Q: The target is a bacterial short-chain dehydrogenase/reductase (SDR), possibly one domain of it, and the binder is a 66-residue minibinder.

Target sequence: MAQAAIPFLKEGDAIINTGSIVGLVGHPHQIDYASTKGAIHTFTKSLAAYLGEKKIRVNAVLPGPIWTPLIPGTMLKEDLQQFGDATMLGRPGQPEELAPSYVYFASQDGSYSTGSLLEVTGGMPKTS

Starting design: MKKFKFEFELYDKEKKRTKRVLIIAPEPSKNSDEYAEFLDELLPAIAKYSRKRYNIKLIRIEEIEQ

Co-folded model of the target and the binder:
Amino acid sequence: MAQAAIPFLKEGDAIINTGSIVGLVGHPHQIDYASTKGAIHTFTKSLAAYLGEKKIRVNAVLPGPIWTPLIPGTMLKEDLQQFGDATMLGRPGQPEELAPSYVYFASQDGSYSTGSLLEVTGGMPKTS
Amino acid sequence: MKKFKFEFELYDKEKKRTKRVLIIAPEPSKNSDEYAEFLDELLPAIAKYSRKRYNIKLIRIEEIEQ
């Protein structure tokens, strides 16, 4: 999978995966999705270790609740009214609030970051 | 399980250097909500945010086999 792309990468290149906060904390109604995202998080760390000697950085952005035009059409009305309320910031984020994290990981600004899972979530409590 | 690789070229206007960036959007298909949100919302936001210092160019979208 990602190993098939390795021959095209050189020093200074970067890989950015998209995880999710539910891959860290789980979700009782998104069991398969959360498991898939958890696998991506572990994969990110493993691939970063593997590619470190080639100076290729591998990181992941882990979004919390992000408001998009698709959200109103994909959720029950009651759930829409509470979307993002559980975050420490008390609101969902916008796509524009994720973008800087991708640019940070992609650019020289993130040159010392590899194997990192960056939560961009509005503050999601981590529970057992 | 299907995954999609989004390959970008990022040109640093200050350093006049180009680098390749891969963003891997996990599954399931081109019609999934996550894939559509990535194309329609996140990518434009990344491009808009980056424009001050970088030119970003989508090179290709590729389905990845496991």
């Amino acid at each position: 999978m990602a190993q098939a792309a390795i021959p095209f990468l050189k020093e200074g290149d970067a890989i950015i995966n998209t995880g999710s906060i539910v891959g860290l904390v789980g979700h009782p109604h998104q069991i398969d999705y959360a498991s898939t995202k958890g696998a991506i998080h572990t994969f990110t760390k493993s691939l970063a270790a593997y590619l470190g000697e080639k100076k290729i950085r591998v990181n992941a952005v882990l979004p919390g609740p992000i408001w998009t035009p698709l959200i109103p059409g994909t959720m029950l009305k009651e759930d829409l009214q509470q979307f993002g309320d559980a975050t420490m910031l008390g609101r969902p984020g916008q796509p524009e609030e994720l973008a800087p994290s991708y640019v940070y990981f992609a650019s020289q600004d993130g040159s010392y970051s590899t194997g990192s899972l960056l939560e961009v979530t509005g503050g999601m409590p981590k529970t057992s | 399980m299907k995954k999609f690789k989004f390959e970008f070229e990022l040109y640093d206007k200050e350093k006049k250097r180009t680098k390749r960036v891969l963003i891997i959007a996990p599954e399931p298909s081109k019609n999934s909500d996550e894939y559509a949100e990535f194309l329609d919302e996140l990518l434009p936001a990344i491009a808009k945010y980056s424009r001050k210092r970088y030119n970003i160019k989508l090179i290709r979208i590729e389905e990845i086999e496991q």

How does the binder sit?

A: Its second strand pairs with a target strand through backbone hydrogen bonds to Ala14 and Ile16. Its helix lies across a largely nonpolar target surface running from Pro95 to Val103, with salt bridges to target Lys37 and Asp109 near either end. All structures and binding outcomes here are computed predictions, not laboratory measurements.

Q: Do Ile46Met and Arg53Lys, both in the helix, disrupt the binder's association with the target?

A: No, predicted association improves, and this variant becomes the current lead. Met46 keeps isoleucine's contacts with target Ala99 and Tyr102 and also reaches Val103, while Lys53 preserves the salt bridge to target Asp109. The longer, flexible methionine may fit this nonpolar patch better, though the two edits' effects cannot be separated.

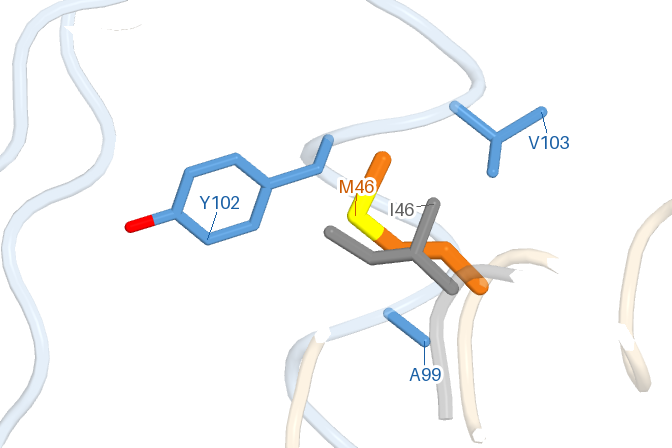
Ile46Met beside target Ala99, Tyr102 and Val103, with the old side chain gray, the new one orange and target residues blue. In every panel, a dashed line is a polar contact in that particular model; some don't hold up in repeat predictions, and the text doesn't count them.

Q: Which way, if any, does binding move with Pro26Phe in the second strand and Glu41Trp in the helix?

A: Predicted binding stays about level, so neither is kept. Phe26 meets target Ile40 as proline does, and Trp41 retains target Pro69 and Pro95 but loses Thr68. The extra aromatic bulk finds no new partners.

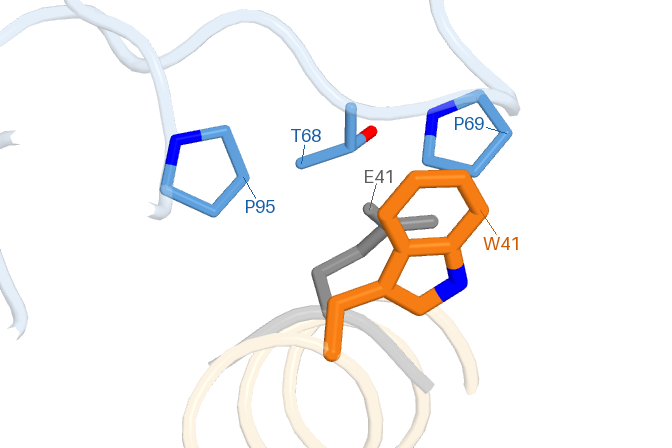
Glu41Trp with target Thr68, Pro69 and Pro95.

Q: Could Leu10Glu and Tyr54Phe, in the first and third strands, cost the binder some grip?

A: Yes, the modelled grip loosens. The pose shifts, and Glu10 trades contact with target Ala106 for Gln108. Phe54 lacks the hydroxyl that bonds to target Ser107 and Asp109, and it also loses tyrosine's packing, which may contribute to the decline.

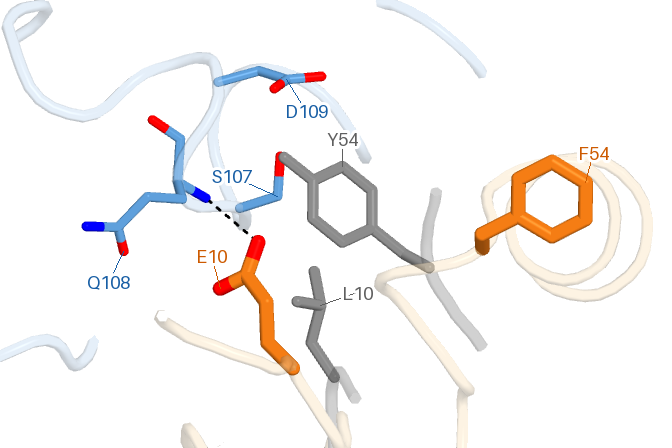
Leu10Glu and Tyr54Phe near target Ser107, Gln108 and Asp109, with the old binder laid onto the new pose.

Q: With Val21Gly in the second strand and Glu34Gln in the helix, is binding stronger or weaker?

A: Stronger, by prediction, and both edits join the current lead. Gly21 gives up valine's contact with target Ala106, which binder Phe8 now meets. Gln34 rests against target Leu70, replacing a hydrogen bond to target Tyr33 and a salt bridge to Lys37. Removing valine may make room for binder Phe8, but neither edit is seen alone.

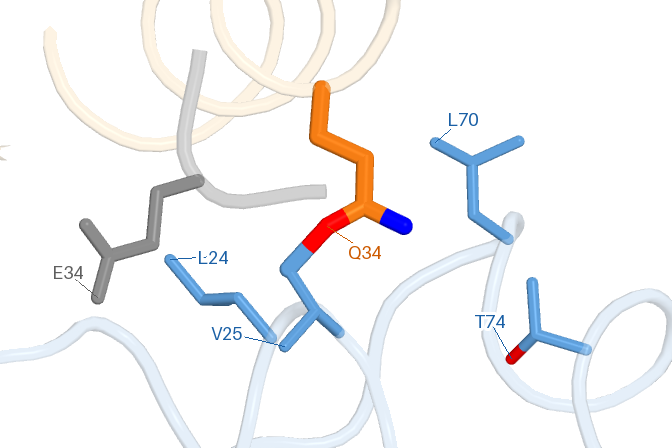
Glu34Gln near target Leu24, Val25, Leu70 and Thr74, with the old binder laid onto the new pose.

Q: Are Pro26Ile in the second strand and Glu37Ala in the helix expected to increase affinity?

A: Yes, an increase is expected, and both carry forward. Ile26 lies against target Ile40, whereas proline at this stage only grazes the target. Ala37 loses glutamate's hydrogen bonds but still touches target Leu70, and binder Glu27 gains bonds to target Tyr33 and Lys37. Isoleucine generally suits a strand better than proline, and may help position its neighbor.

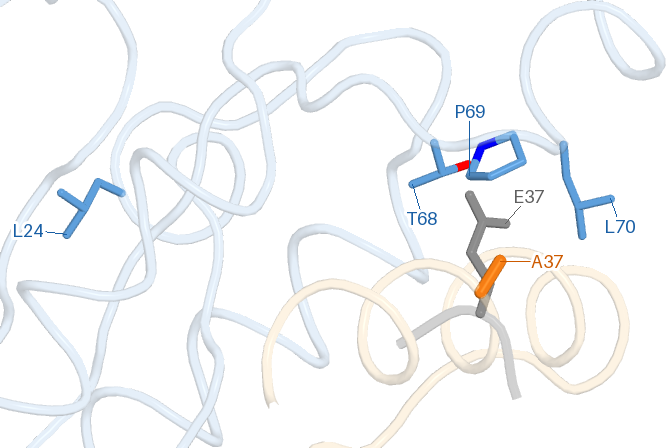
Glu37Ala with target Leu24, Thr68, Pro69 and Leu70.

Q: Are Glu41Tyr in the helix and Ile64Val in the third strand predicted to strengthen or weaken binding?

A: They are predicted to weaken it. Tyr41 adds contacts with target Thr68 and Leu70, while binder position 64 has no stable contact either way. Binder Glu27 loses its bonds to target Tyr33 and Lys37, so local gains may be outweighed elsewhere.

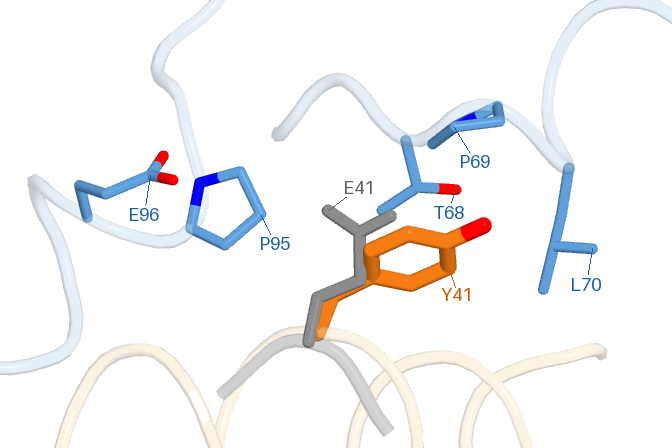
Glu41Tyr among target Thr68, Pro69, Leu70, Pro95 and Glu96.

Q: Do Pro28Val in a loop and Tyr49Thr in the helix disrupt association?

A: Yes, predicted association suffers badly. Val28 keeps target Tyr33 and adds Thr36, but Thr49 touches target Glu96 instead of covering Pro100 and Val103. A small polar side chain is probably a poor substitute for a ring on that nonpolar surface.

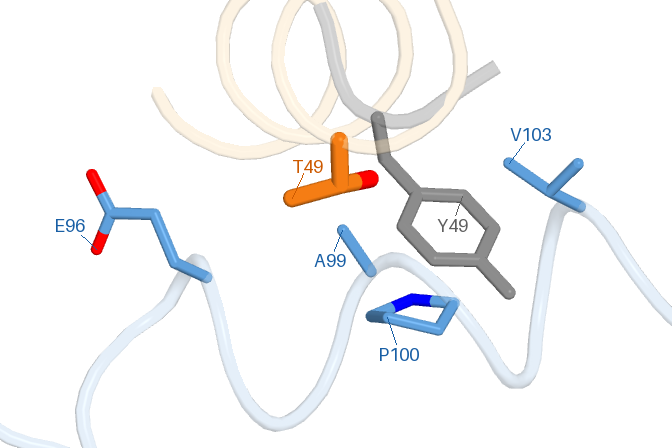
Tyr49Thr with target Glu96, Ala99, Pro100 and Val103.

Q: In which direction does binding go with Phe6Leu in the first strand and Lys30Tyr in a loop?

A: Upward: predicted binding improves, making this the current lead. Binder position 6 has no lasting target contact before or after, and Tyr30 only brushes target Tyr33, where lysine has no steady partner. These contacts do not explain the gain.

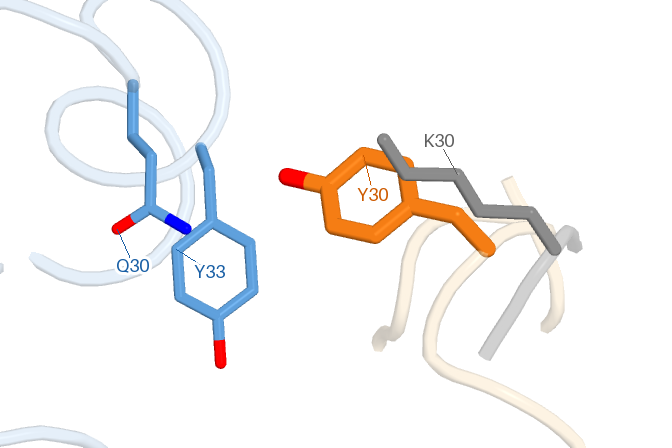
Lys30Tyr near target Gln30 and Tyr33.

Q: Could the helix edits Asp33Val and Tyr49Trp loosen the grip?

A: No, the computed grip stays much as before, and the current lead stands. Val33 makes fuller contact with target Leu70 than aspartate does. Trp49 covers target Pro100 and Val103 just as tyrosine does, suggesting that either ring can serve.

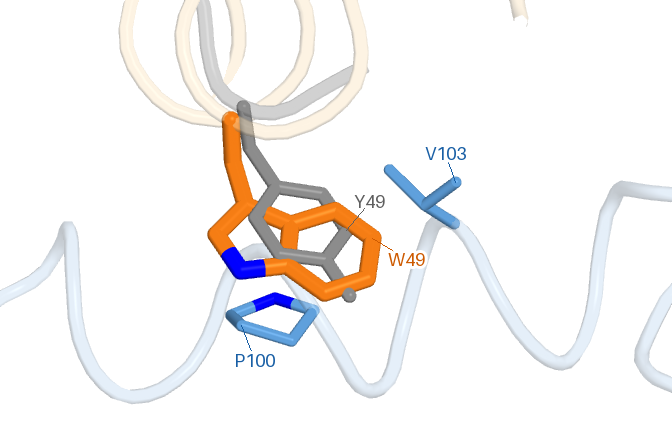
Tyr49Trp beside target Pro100 and Val103.

Q: Which word fits binding with Lys19Asn and Glu27Gln in the second strand: stronger or weaker?

A: Neither; it is predicted to be about equal, and the edits are not kept. Asn19 replaces a hydrogen bond to target Gln108 with bonds to the target backbone at Gly12 and Ala106. Gln27 loses glutamate's bonds to target Tyr33 and Lys37. Gains and losses may cancel.

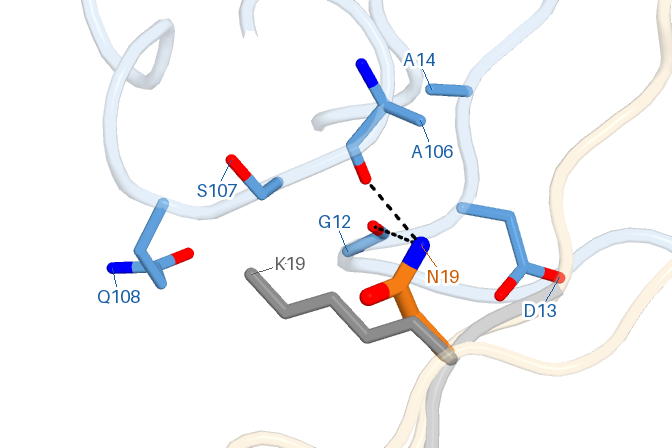
Lys19Asn with target Gly12, Ala106, Gln108 and their neighbors.

Q: Should affinity be expected to rise with Met1Leu in the first strand and Tyr49Asp in the helix?

A: No, a decrease is expected. Leu1 loses methionine's contact with target Thr36, and Asp49 keeps target Pro100 but loses Val103. As with threonine, a short side chain seems to cover this patch poorly, and aspartate also brings a charge to it.

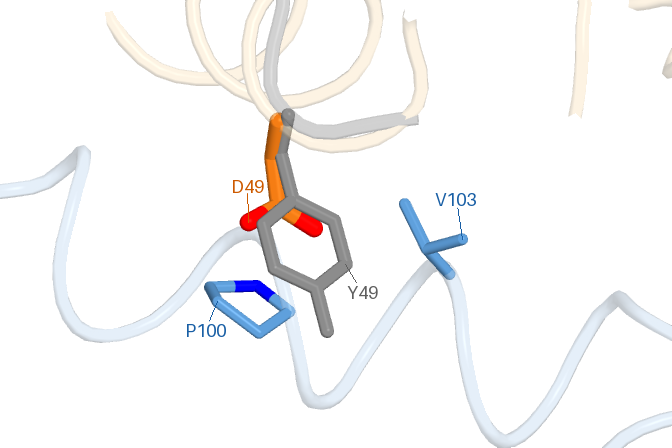
Tyr49Asp beside target Pro100 and Val103.

Q: Do the first-strand edits Lys5Glu and Phe8Asp strengthen or weaken predicted binding?

A: They are predicted to weaken it greatly. In the current lead, binder Lys5 has no steady target contact and binder Phe8 rests on target Ala106. The variant cannot be placed reliably, so its contacts are unknown. Replacing a nonpolar ring with a charge could upset the interface or the binder's own fold.

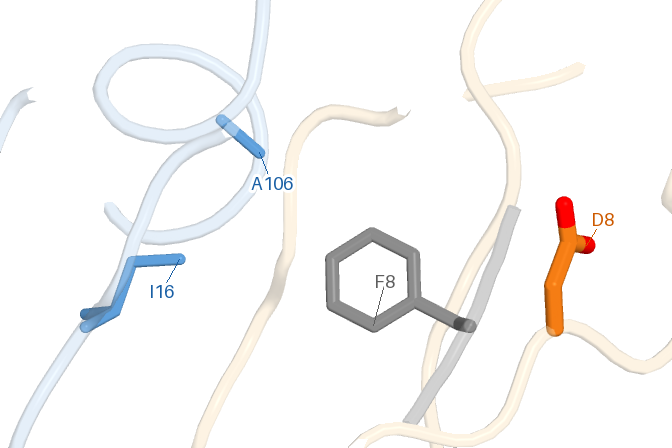
Phe8Asp near target Ile16 and Ala106, with the variant laid onto the earlier design's pose.

Q: Is association disrupted by Leu22Met in the second strand and Pro28Tyr in the loop?

A: Yes, severely, in the prediction. Met22 keeps the backbone pairing but leans on target Leu9 instead of Ile15, and binder Ile23 loses target Ile16. Tyr28 adds contact with target Asp32 and a bond to Tyr33's backbone. Altered strand packing or the loss of proline's rigidity could be responsible.

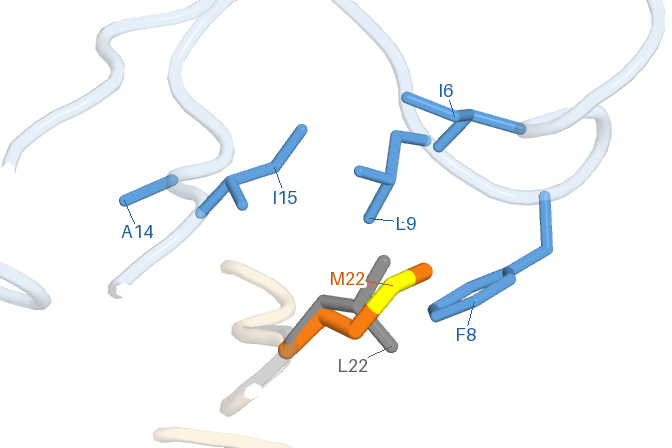
Leu22Met among target Ile6, Phe8, Leu9, Ala14 and Ile15.

Q: Does binding move up or down with Ile24Thr and Ala25Phe in the second strand?

A: Down: predicted binding deteriorates. Thr24 keeps the strand pairing and adds a hydrogen bond to target Asn17. Phe25 presses on target Thr18, which alanine only skims, while binder Tyr35 loses its packing and hydrogen bond there. The new ring may displace a better partner.

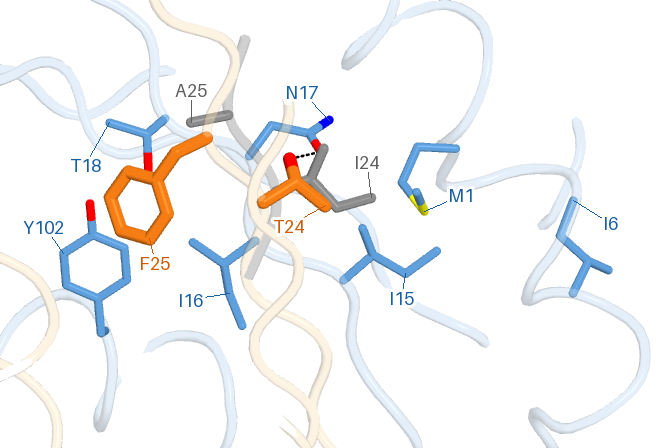
Ile24Thr and Ala25Phe with target residues including Ile15, Ile16, Asn17 and Thr18.

Q: Might Arg20Lys in the second strand and Tyr35Met in the helix cost some grip?

A: No, the modelled grip is about the same, and the current lead stays. Lys20 retains arginine's backbone bonds to target Asp13 and Ala14 and adds contact with Leu9. Met35 scarcely reaches target Thr18, so tyrosine's hydrogen bond there appears dispensable, and its loss alone may not explain the previous variant.

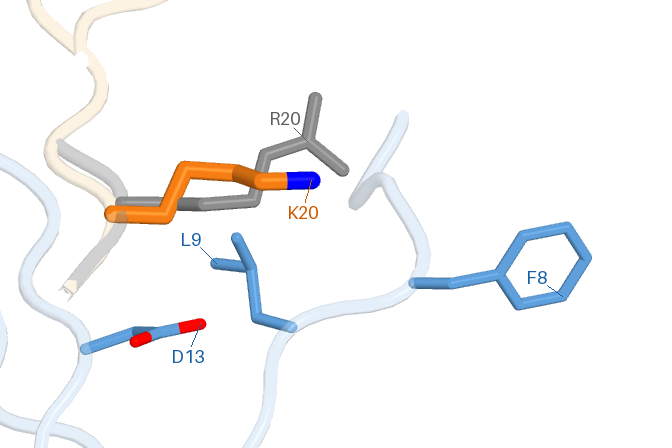
Arg20Lys with target Phe8, Leu9 and Asp13.

Q: Is binding stronger or weaker with Lys19Asp in the second strand and Tyr35Leu in the helix?

A: Weaker, as predicted for this pair. Asp19 loses lysine's contact with target Gly12 and its bond to Gln108, and Leu35 leaves target Thr18. Binder Arg20 also loses its backbone bond to target Asp13. Since asparagine seems tolerated at binder position 19, the negative charge is a plausible cause.

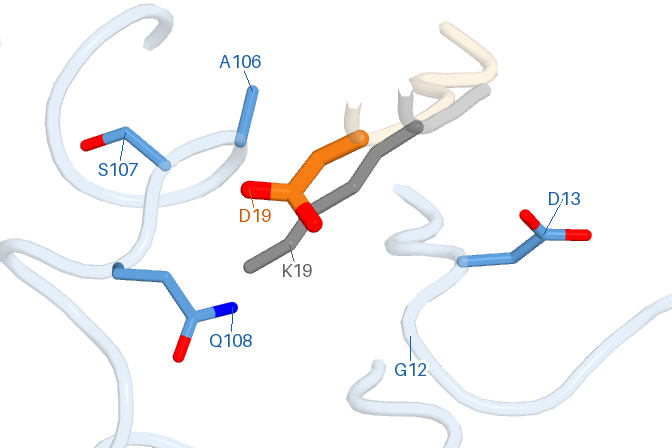
Lys19Asp near target Gly12, Asp13, Ala106, Ser107 and Gln108.

Q: Is higher affinity expected from Leu22Trp and Tyr54Val, in the second and third strands?

A: No, a large decrease is expected. Trp22 keeps the backbone pairing and target Ile15, adding Leu9. Val54 hardly reaches target Val103 and cannot make tyrosine's hydrogen bonds to Ser107 and Asp109. That loss echoes Tyr54Phe, although tryptophan's bulk may also matter.

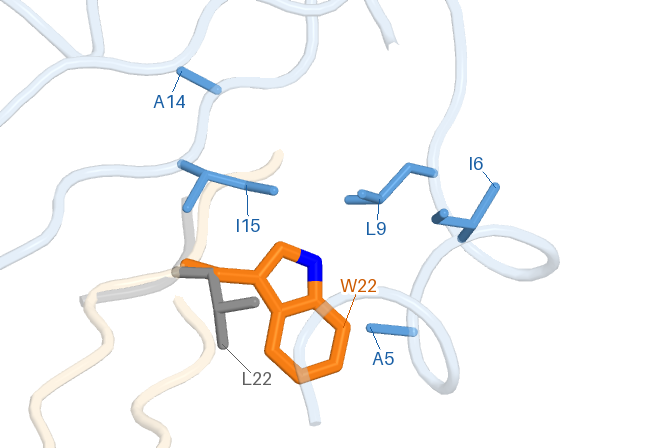
Leu22Trp among target Ala5, Ile6, Leu9, Ala14 and Ile15.

Q: Would Met1Thr in the first strand and Met46Val in the helix strengthen or weaken binding?

A: They are predicted to weaken it sharply. Thr1 loses target Thr36, while Val46 keeps target Ala99 and Tyr102 but falls short of Val103. Binder Ile24 also loses its backbone bond to target Thr18. This again suggests that reach matters at binder position 46, without isolating it.

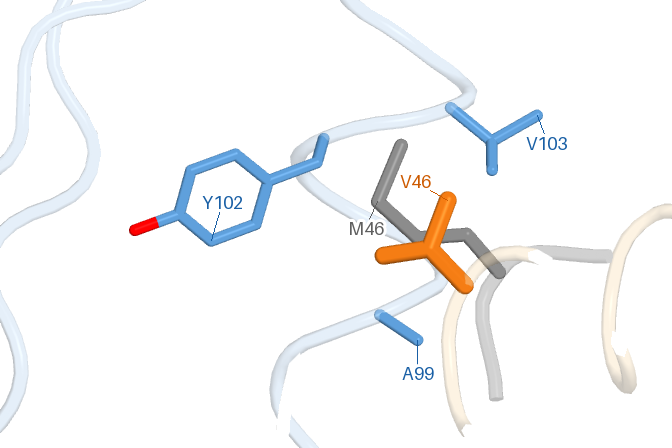
Met46Val beside target Ala99, Tyr102 and Val103.

Q: Do Arg20Gln and Ile26His, both in the second strand, disrupt association?

A: Yes, computed association is far poorer. Gln20 retains the links to target Asp13 and Ala14, and His26 those to target Lys37 and Ile40, so the contacts offer little explanation. Polar histidine may suit target Ile40 less well, and binder Lys19 now lies near the like-charged target Arg57.

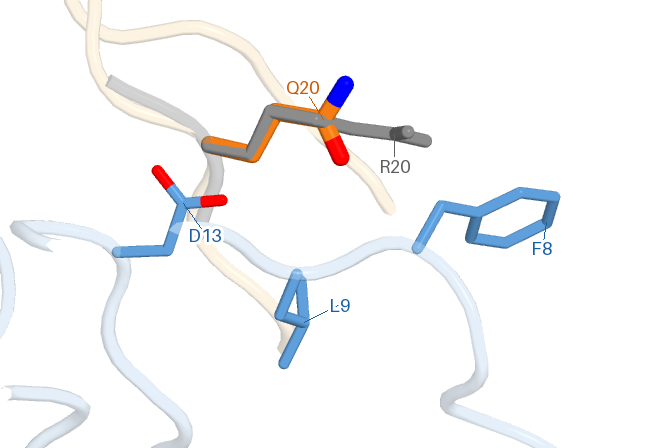
Arg20Gln with target Phe8, Leu9 and Asp13.

Q: Which design comes out best overall?

A: The one carrying Phe6Leu, Val21Gly, Pro26Ile, Lys30Tyr, Glu34Gln, Glu37Ala, Ile46Met and Arg53Lys. Its predicted binding is far better than the starting design's, and its interface is modelled with confidence.

Final design: MKKFKLEFELYDKEKKRTKRGLIIAIEPSYNSDQYAAFLDELLPAMAKYSRKKYNIKLIRIEEIEQ

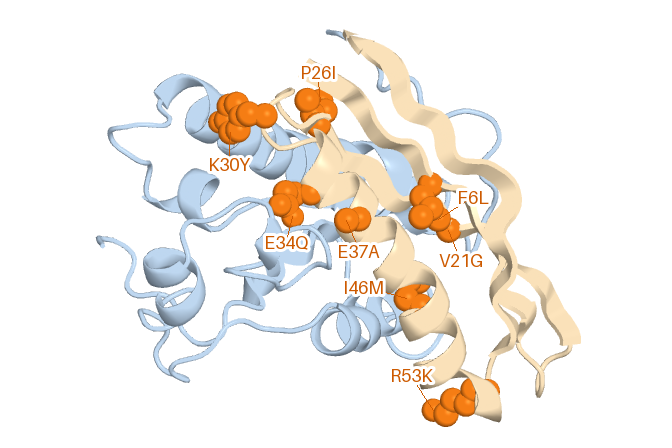
The whole final complex, with the target pale blue, the binder pale orange and side chains that differ from the start as orange spheres.

Q: What does this target want from a binder?

A: The predictions favor a strand whose backbone, at binder positions 20, 22 and 24, pairs with target Ala14, Ile16 and Thr18. Along it they favor aliphatic side chains, with binder Leu22 on target Ile15 and binder Ile26 on target Ile40, followed by proline at binder position 28.

They also favor nonpolar cover for the target surface from Pro95 to Ala106. On the binder, that means Phe8, Leu10, Phe38 and Leu42, a long methionine at 46 and an aromatic ring at 49. At the edge, binder Tyr54 bonds to target Ser107 and Asp109, and a positive charge at binder position 53 pairs with that aspartate.

The predictions disfavor variants with acidic residues at binder positions 8, 10, 19 or 49, shorter side chains at 46, 49 or 54, or replacements for Leu22, and extra contacts alone do not ensure a gain. Because the edits come in pairs, each preference for a single position remains an inference.